Fitting a helical minibinder to a peptidylprolyl isomerase

The site on this peptidylprolyl isomerase mixes aromatic and aliphatic side chains with charged groups and glycine-rich loops. A binder faces the problem of covering nonpolar surface while leaving polar groups with partners, either its own side chains or water. Here the binder is a 63-residue miniprotein with two helices.

Target sequence: MGVNVQHHEEGTGAQPTPGQTVTIDYTGYLKDESKPDNKGNKFDSSIGRGDFVTKIGVGQVIKGWDEGVVQMKVGGKATLEISSDYGYGARGFPGHIPPNSDLIFDVHLKNVQ

Starting binder sequence: DEESLEEKIRELIIFKRAMQRYKSLANGGEDFSEEEREEYRKLYENAKKAFEELLKEIKEELQ

Co-folded model of the target and the binder:
Amino acid sequence: MGVNVQHHEEGTGAQPTPGQTVTIDYTGYLKDESKPDNKGNKFDSSIGRGDFVTKIGVGQVIKGWDEGVVQMKVGGKATLEISSDYGYGARGFPGHIPPNSDLIFDVHLKNVQ
Amino acid sequence: DEESLEEKIRELIIFKRAMQRYKSLANGGEDFSEEEREEYRKLYENAKKAFEELLKEIKEELQ
Repeated sequence: MGVNVQHHEEGTGAQPTPGQTVTIDYTGYLKDESKPDNKGNKFDSSIGRGDFVTKIGVGQVIKGWDEGVVQMKVGGKATLEISSDYGYGARGFPGHIPPNSDLIFDVHLKNVQ
Repeated sequence: DEESLEEKIRELIIFKRAMQRYKSLANGGEDFSEEEREEYRKLYENAKKAFEELLKEIKEELQ
């Protein structure tokens, strides 16, 4: 339950604090334990669409991001494993993410300001 | 089991921000194929519907 942060590359830059703006490159998957790395269907990605810019730690993104991304440093790459209650919950994102979906995100934290 | 008002407000913000992002992507012009832009328009409409339904739910709770 919650978010698990698996660091692949520990960045050398700043660590975000709540209220700061982060610039992130990400790919999100529905968790599927029958698949390699538990990565099921890809539901979203910033790749080729421009980096995602958001305030972090203040309730503007799913809870797994608010709590997971603040554990990273700029330059870092991590996989966030997010339980559904830290994701989109029982509501999901209609037409996009089913109810009660656990999520896997690959995240590259590119900047904090 | 039942979402708190605080959780619903977070989701409302998330859906609103998704609407803004997918609208911007759908209007990305030369950077995306027509097929990609059509997909972003569909995602925008889904986010808008989710936002409107959740907003209605919140308003009913406050009556």

All structures and changes in binding are computed, not measured. Each step makes one mutation in the current lead, the best design so far, and is compared with it. Residues belong to the binder unless marked as the target's.

Step 1. Is Ala47→Gln predicted to be a gain-of-affinity mutation?

Result: No, predicted affinity falls sharply. Ala47, on helix 2, rests against target Phe93. Glutamine keeps that contact, but Tyr40 stops packing against target Arg49. A longer, polar side chain probably fits poorly here and shifts the helix. Alanine stays.

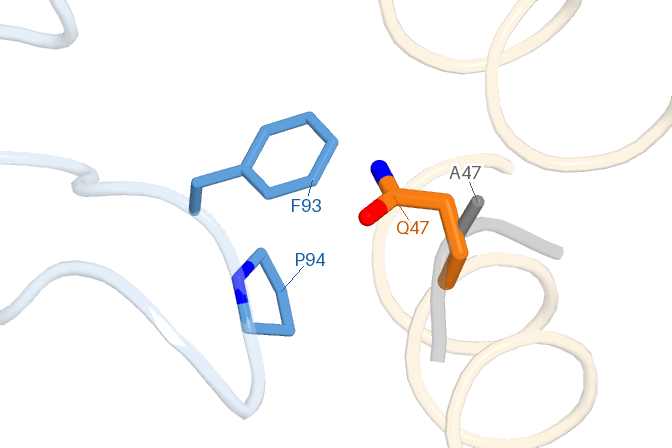
Ala47→Gln, with the old side chain gray, the new one orange, and target Phe93 and Pro94 blue. Here and below, any dashes link polar atoms that lie close in one sampled model; the text goes by what most predictions agree on, which may be fewer bonds.

Step 2. Is the Arg10→Lys variant predicted to bind the target more strongly?

Result: No, it is predicted to bind more weakly. From helix 1, Arg10 lies against target Gly59 and Lys63, hydrogen-bonds to the backbone of target Val61 and forms a salt bridge with target Asp66. Lysine only grazes target Gly59, suggesting that charge alone cannot replace the reach and hydrogen bonding of the guanidinium group. Arginine stays.

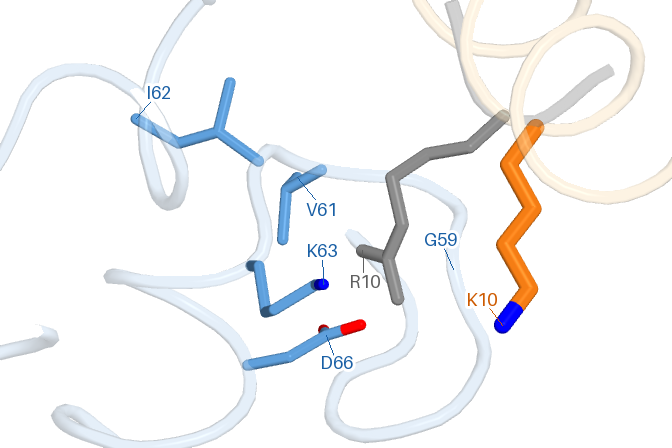
Arg10→Lys with target Gly59, Val61, Lys63 and Asp66.

Step 3. In your opinion, does Lys8→Gly push predicted affinity up or down?

Result: Down, so lysine is kept. Lys8 makes only glancing contact with target Arg91, and glycine has no lasting contact. Glu3 also loses its salt bridge to that arginine. Glycine favors helices poorly and may loosen the start of helix 1.

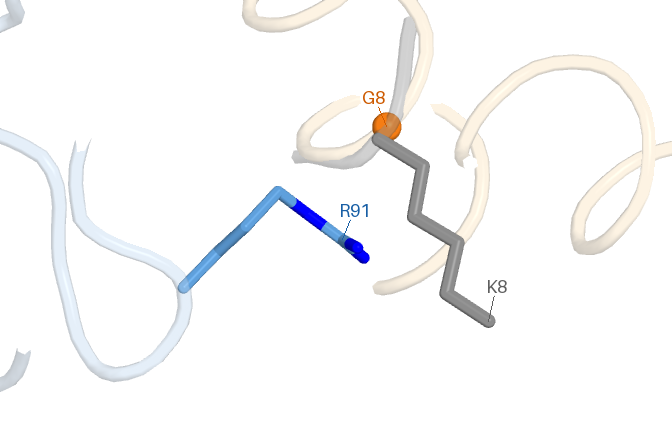
Lys8→Gly with target Arg91.

Step 4. Is Leu54→Trp expected to bring a gain in affinity?

Result: No, it greatly reduces predicted affinity. Leu54, on helix 2, leans against target Arg91. The tryptophan variant cannot be placed reliably, so its contacts offer no explanation, though the indole may simply be too large. Leucine stays.

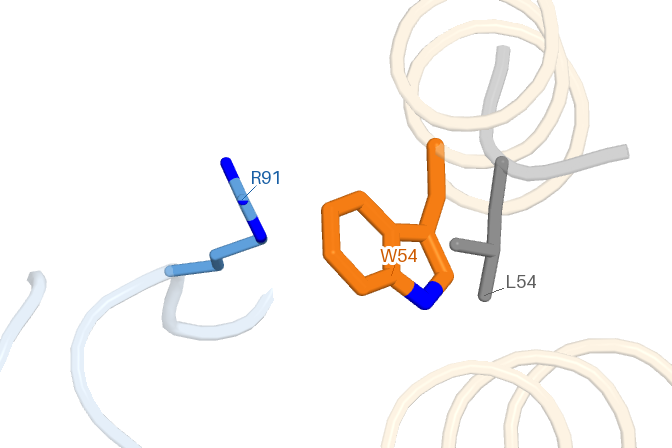
Leu54→Trp with target Arg91.

Step 5. Is the Arg17→Asn variant predicted to bind more tightly?

Result: No, it appears comparable, and the current lead stands. Arg17, on helix 1, hydrogen-bonds to target Thr54 and to the side chain and backbone of target Gln60, which it also lies against. The shorter asparagine scarcely reaches that glutamine. These bonds may add little overall, perhaps because water can replace them.

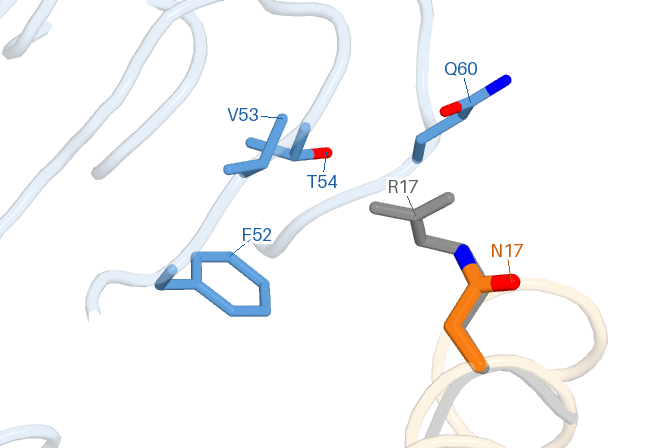
Arg17→Asn with target Phe52, Val53, Thr54 and Gln60.

Step 6. Which way do you think Glu3→Trp moves computed affinity?

Result: Down, by a large margin. Glu3, in the loop before helix 1, forms a salt bridge with target Arg91. Tryptophan trades this for contact with target Tyr88 and Gly89, while Arg21 loses its contact with target Phe52. The added surface apparently cannot repay those losses. Glutamate stays.

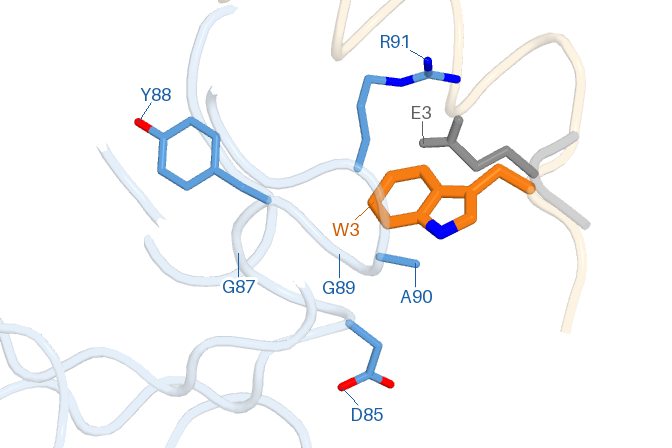
Glu3→Trp with target Tyr88, Gly89 and Arg91.

Step 7. Is Asn46→Leu a gain-of-affinity mutation in the model?

Result: Yes, predicted affinity improves. Asn46, on helix 2, only skims target Phe93, Pro94 and Gly95, whereas leucine settles against the glycine. Tyr22 gains contact with target Phe93, and Arg21 is no longer close to the like charge of target Arg49, although Ala50 loses contact with target Pro94. A nonpolar side chain that favors helices plausibly suits this uncharged stretch of target loop. Leu46 joins the current lead.

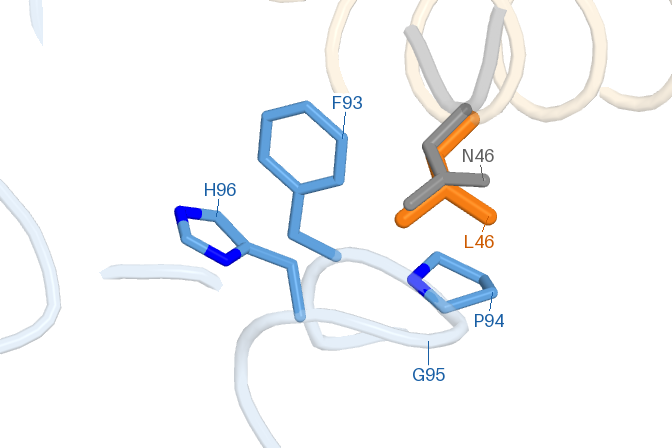
Asn46→Leu with target Phe93, Pro94, Gly95 and His96.

Step 8. Is the Glu11→Trp variant expected to bind more strongly?

Result: No, it is predicted to bind far more weakly. Glu11, on helix 1, forms a salt bridge with target Arg91. Tryptophan instead lies against target Tyr88 and Arg91, and hydrogen bonds appear from Arg17 to the backbone of target Val53 and from Tyr22 to target Asp44. These contacts do not explain so large a drop. The mutation is discarded.

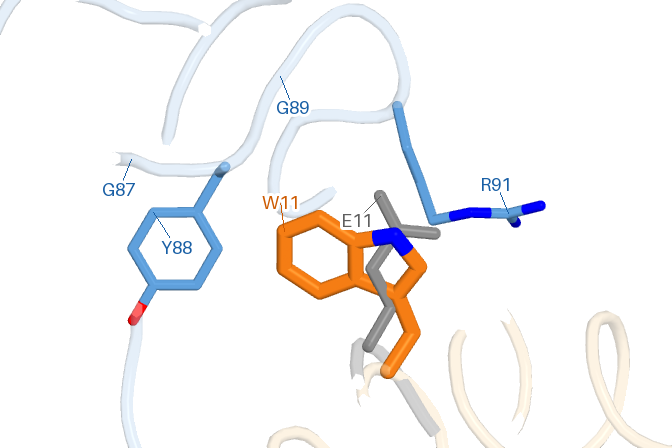
Glu11→Trp with target Gly87, Tyr88, Gly89 and Arg91.

Step 9. Would you say Tyr40→Gln pushes modelled affinity up or down?

Result: Neither direction, it seems. Tyr40, on helix 2, lies along target Arg49 and hydrogen-bonds to it, while glutamine hardly meets it. That pairing therefore looks dispensable. The current lead keeps tyrosine.

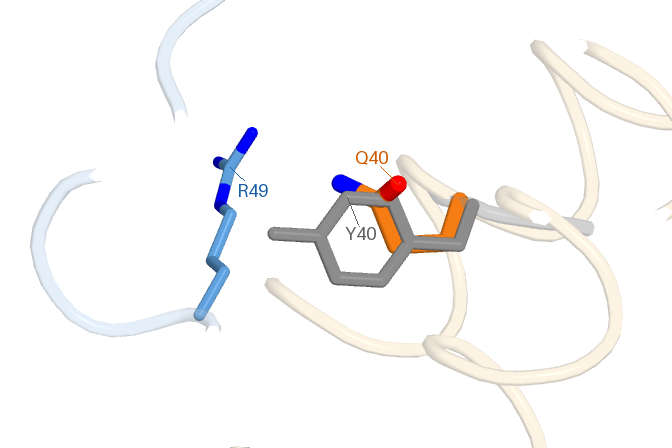
Tyr40→Gln with target Arg49.

Step 10. Is Arg17→His predicted to raise affinity?

Result: No, it reduces predicted affinity. Histidine still lies against target Gln60 and bonds to its backbone, but loses the side-chain bonds to target Thr54 and Gln60. Arg21 also comes close to target Arg49 again. Since asparagine gives up those bonds without evident cost in the starting design, ring shape or the renewed charge repulsion is a likelier cause. Arginine stays.

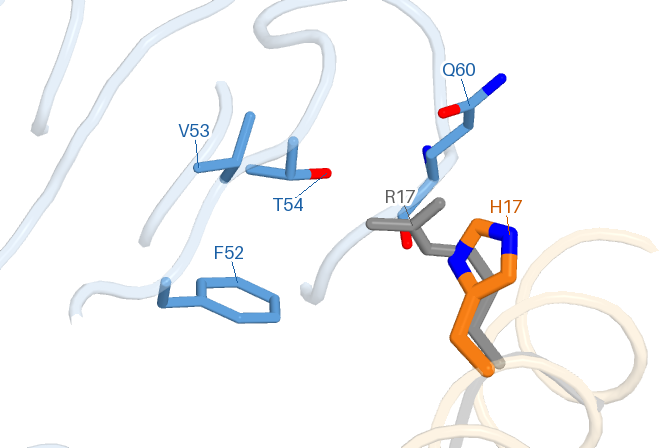
Arg17→His with target Phe52, Val53, Thr54 and Gln60.

Step 11. Does the Arg21→Asp variant bind more strongly in the prediction?

Result: No, it appears comparable and is not adopted. Arg21, on helix 1, forms a salt bridge with target Asp44, hydrogen-bonds to target Tyr26 and the backbone of target Ser45, and rests on target Phe52. Aspartate merely brushes that phenylalanine. Arg17 shifts from target Gln60 toward target Phe52 and Val53, and Tyr22 leaves target Phe93. The cost of stripping water from Arg21 may offset much of what its bonds provide.

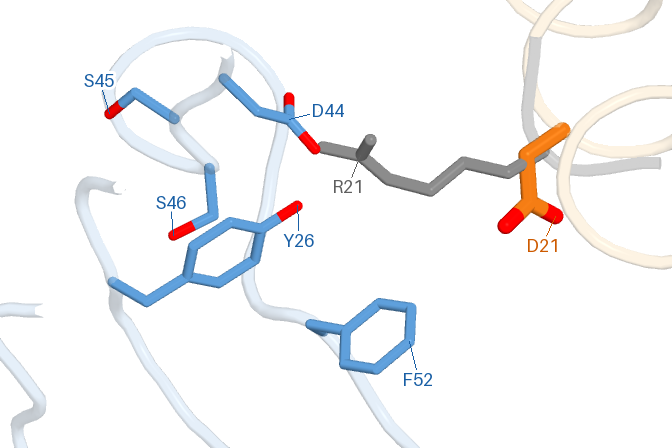
Arg21→Asp with target Tyr26, Asp44, Ser45 and Phe52.

Step 12. In your view, does Glu11→Tyr send predicted affinity up or down?

Result: Up. Tyrosine exchanges the salt bridge with target Arg91 for packing against target Tyr88 and Arg91. Glu3 adds packing against that arginine, Phe15 gains target Tyr88, and Arg17 moves its backbone bond from target Gln60 to target Val53, no longer lying against the glutamine. Tryptophan at position 11 touches the same residues as tyrosine yet fares far worse, so the smaller phenol ring probably fits more comfortably. Tyr11 joins Leu46 in the current lead.

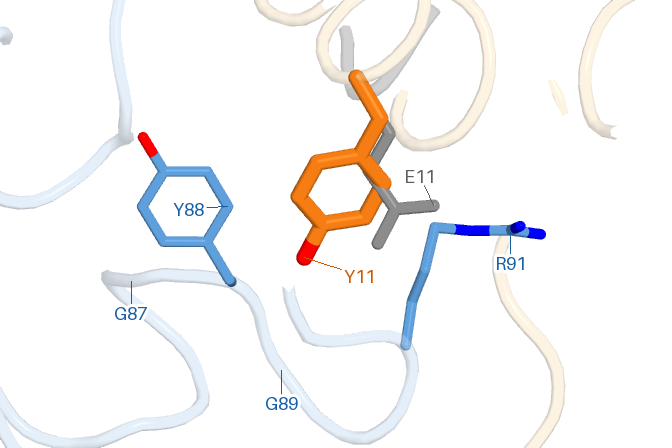
Glu11→Tyr with target Gly87, Tyr88, Gly89 and Arg91.

Step 13. Is Ile14→Val computed to be a gain-of-affinity mutation?

Result: No, predicted affinity is essentially unchanged. Both side chains reach from helix 1 to target Val61, Ile62 and Tyr88, so this nonpolar patch seems to accept one carbon fewer. Arg10 adds contact with target Ile62, and Arg17 regains its packing and backbone bond with target Gln60. Isoleucine stays.

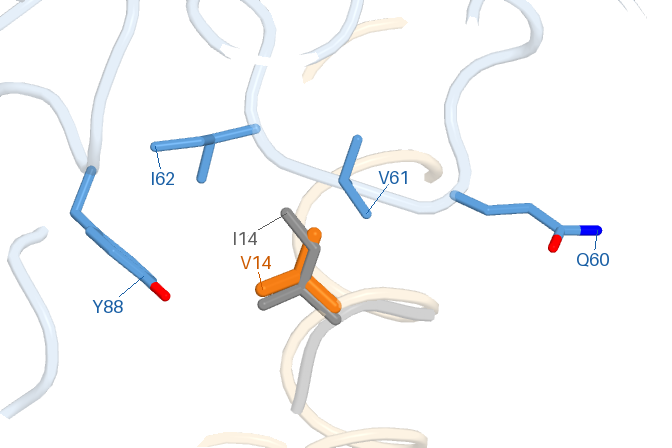
Ile14→Val with target Val61, Ile62 and Tyr88.

Step 14. Is the Glu38→Lys variant predicted to hold the target more tightly?

Result: No, it appears comparable. Neither residue at this helix 2 position makes lasting contact with the target, which probably explains why reversing the charge matters little. Glutamate stays.

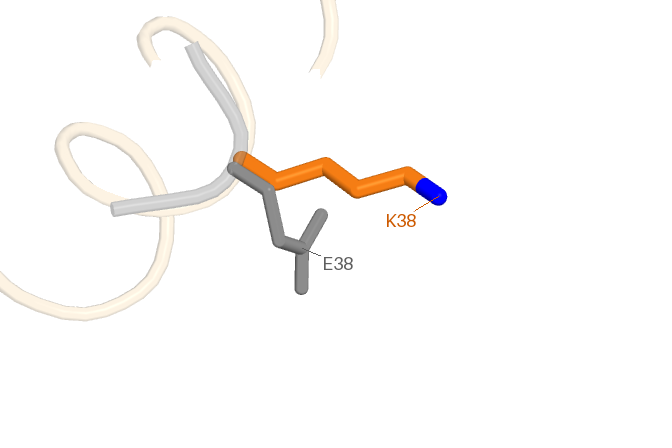
Glu38→Lys, with no target residue near enough to draw.

Step 15. Do you expect Ile13→Asn to move computed affinity up or down?

Result: Neither, it seems. Ile13, on helix 1, rests against target Gln60, while asparagine hydrogen-bonds to the backbone of target Gly59. The polar contact may roughly compensate for the lost packing. Isoleucine is retained.

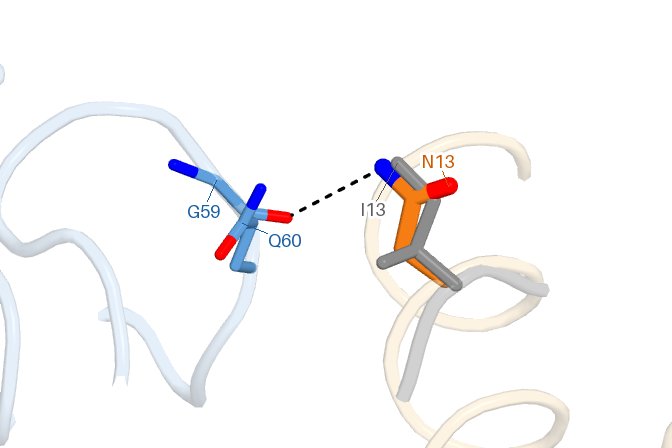
Ile13→Asn with target Gly59 and Gln60.

Step 16. Does Gly29→Asp bring a predicted gain in affinity?

Result: No, predicted affinity stays about the same. Position 29 sits in the loop between the helices, where neither residue engages the target steadily. The loop appears to tolerate the added charge, and glycine stays.

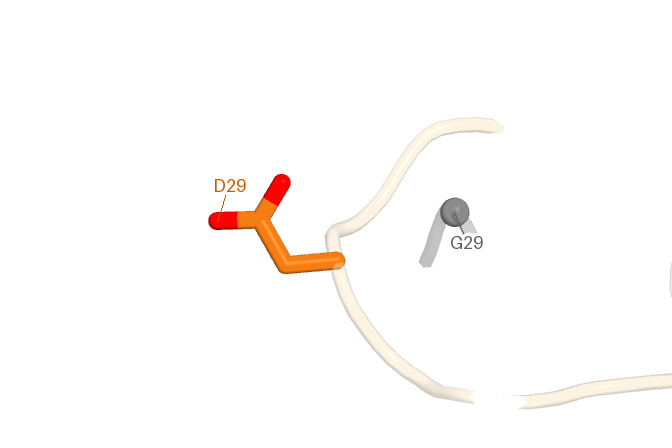
Gly29→Asp, with no target residue near enough to draw.

The best design overall carries Asn46→Leu and Glu11→Tyr. It is predicted to bind far more strongly than the starting design, and its interface is modelled with confidence.

Final binder sequence: DEESLEEKIRYLIIFKRAMQRYKSLANGGEDFSEEEREEYRKLYELAKKAFEELLKEIKEELQ

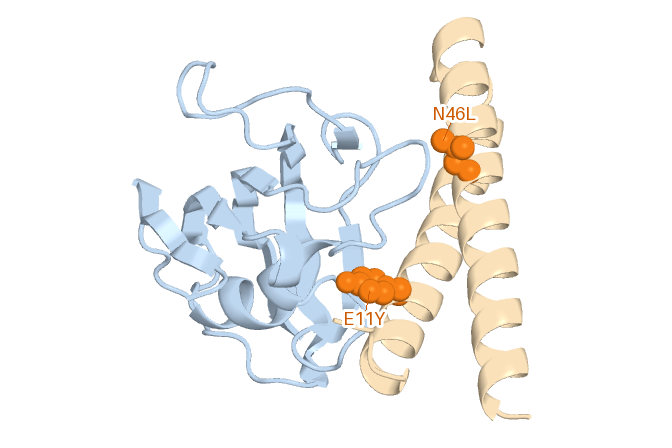
The final complex, with the target pale blue, the binder pale orange, and the Tyr11 and Leu46 side chains as orange spheres.

Against this target, the predictions favor side chains sized to fit around the target's stretch from Tyr88 to His96. That means tyrosine at binder position 11 against target Tyr88 and Arg91, leucine at 46 against target Gly95, a small alanine at 47 against target Phe93, and both Leu54 and the acidic Glu3 beside target Arg91. Phe15, Ala18, Tyr22 and Leu43 also cover this stretch, though their contributions are untested. Elsewhere, the predictions favor arginine at 10 to reach target Asp66 and the backbone of target Val61, and accept either isoleucine or valine at 14.

The polar contacts of Arg17, Arg21 and Tyr40 look less essential, since each residue can individually be replaced with little predicted change. Positions 13, 29 and 38 also tolerate the mutations tried. The predictions argue against tryptophan at 3, 11 or 54, glutamine at 47, lysine at 10, histidine at 17 and glycine at 8.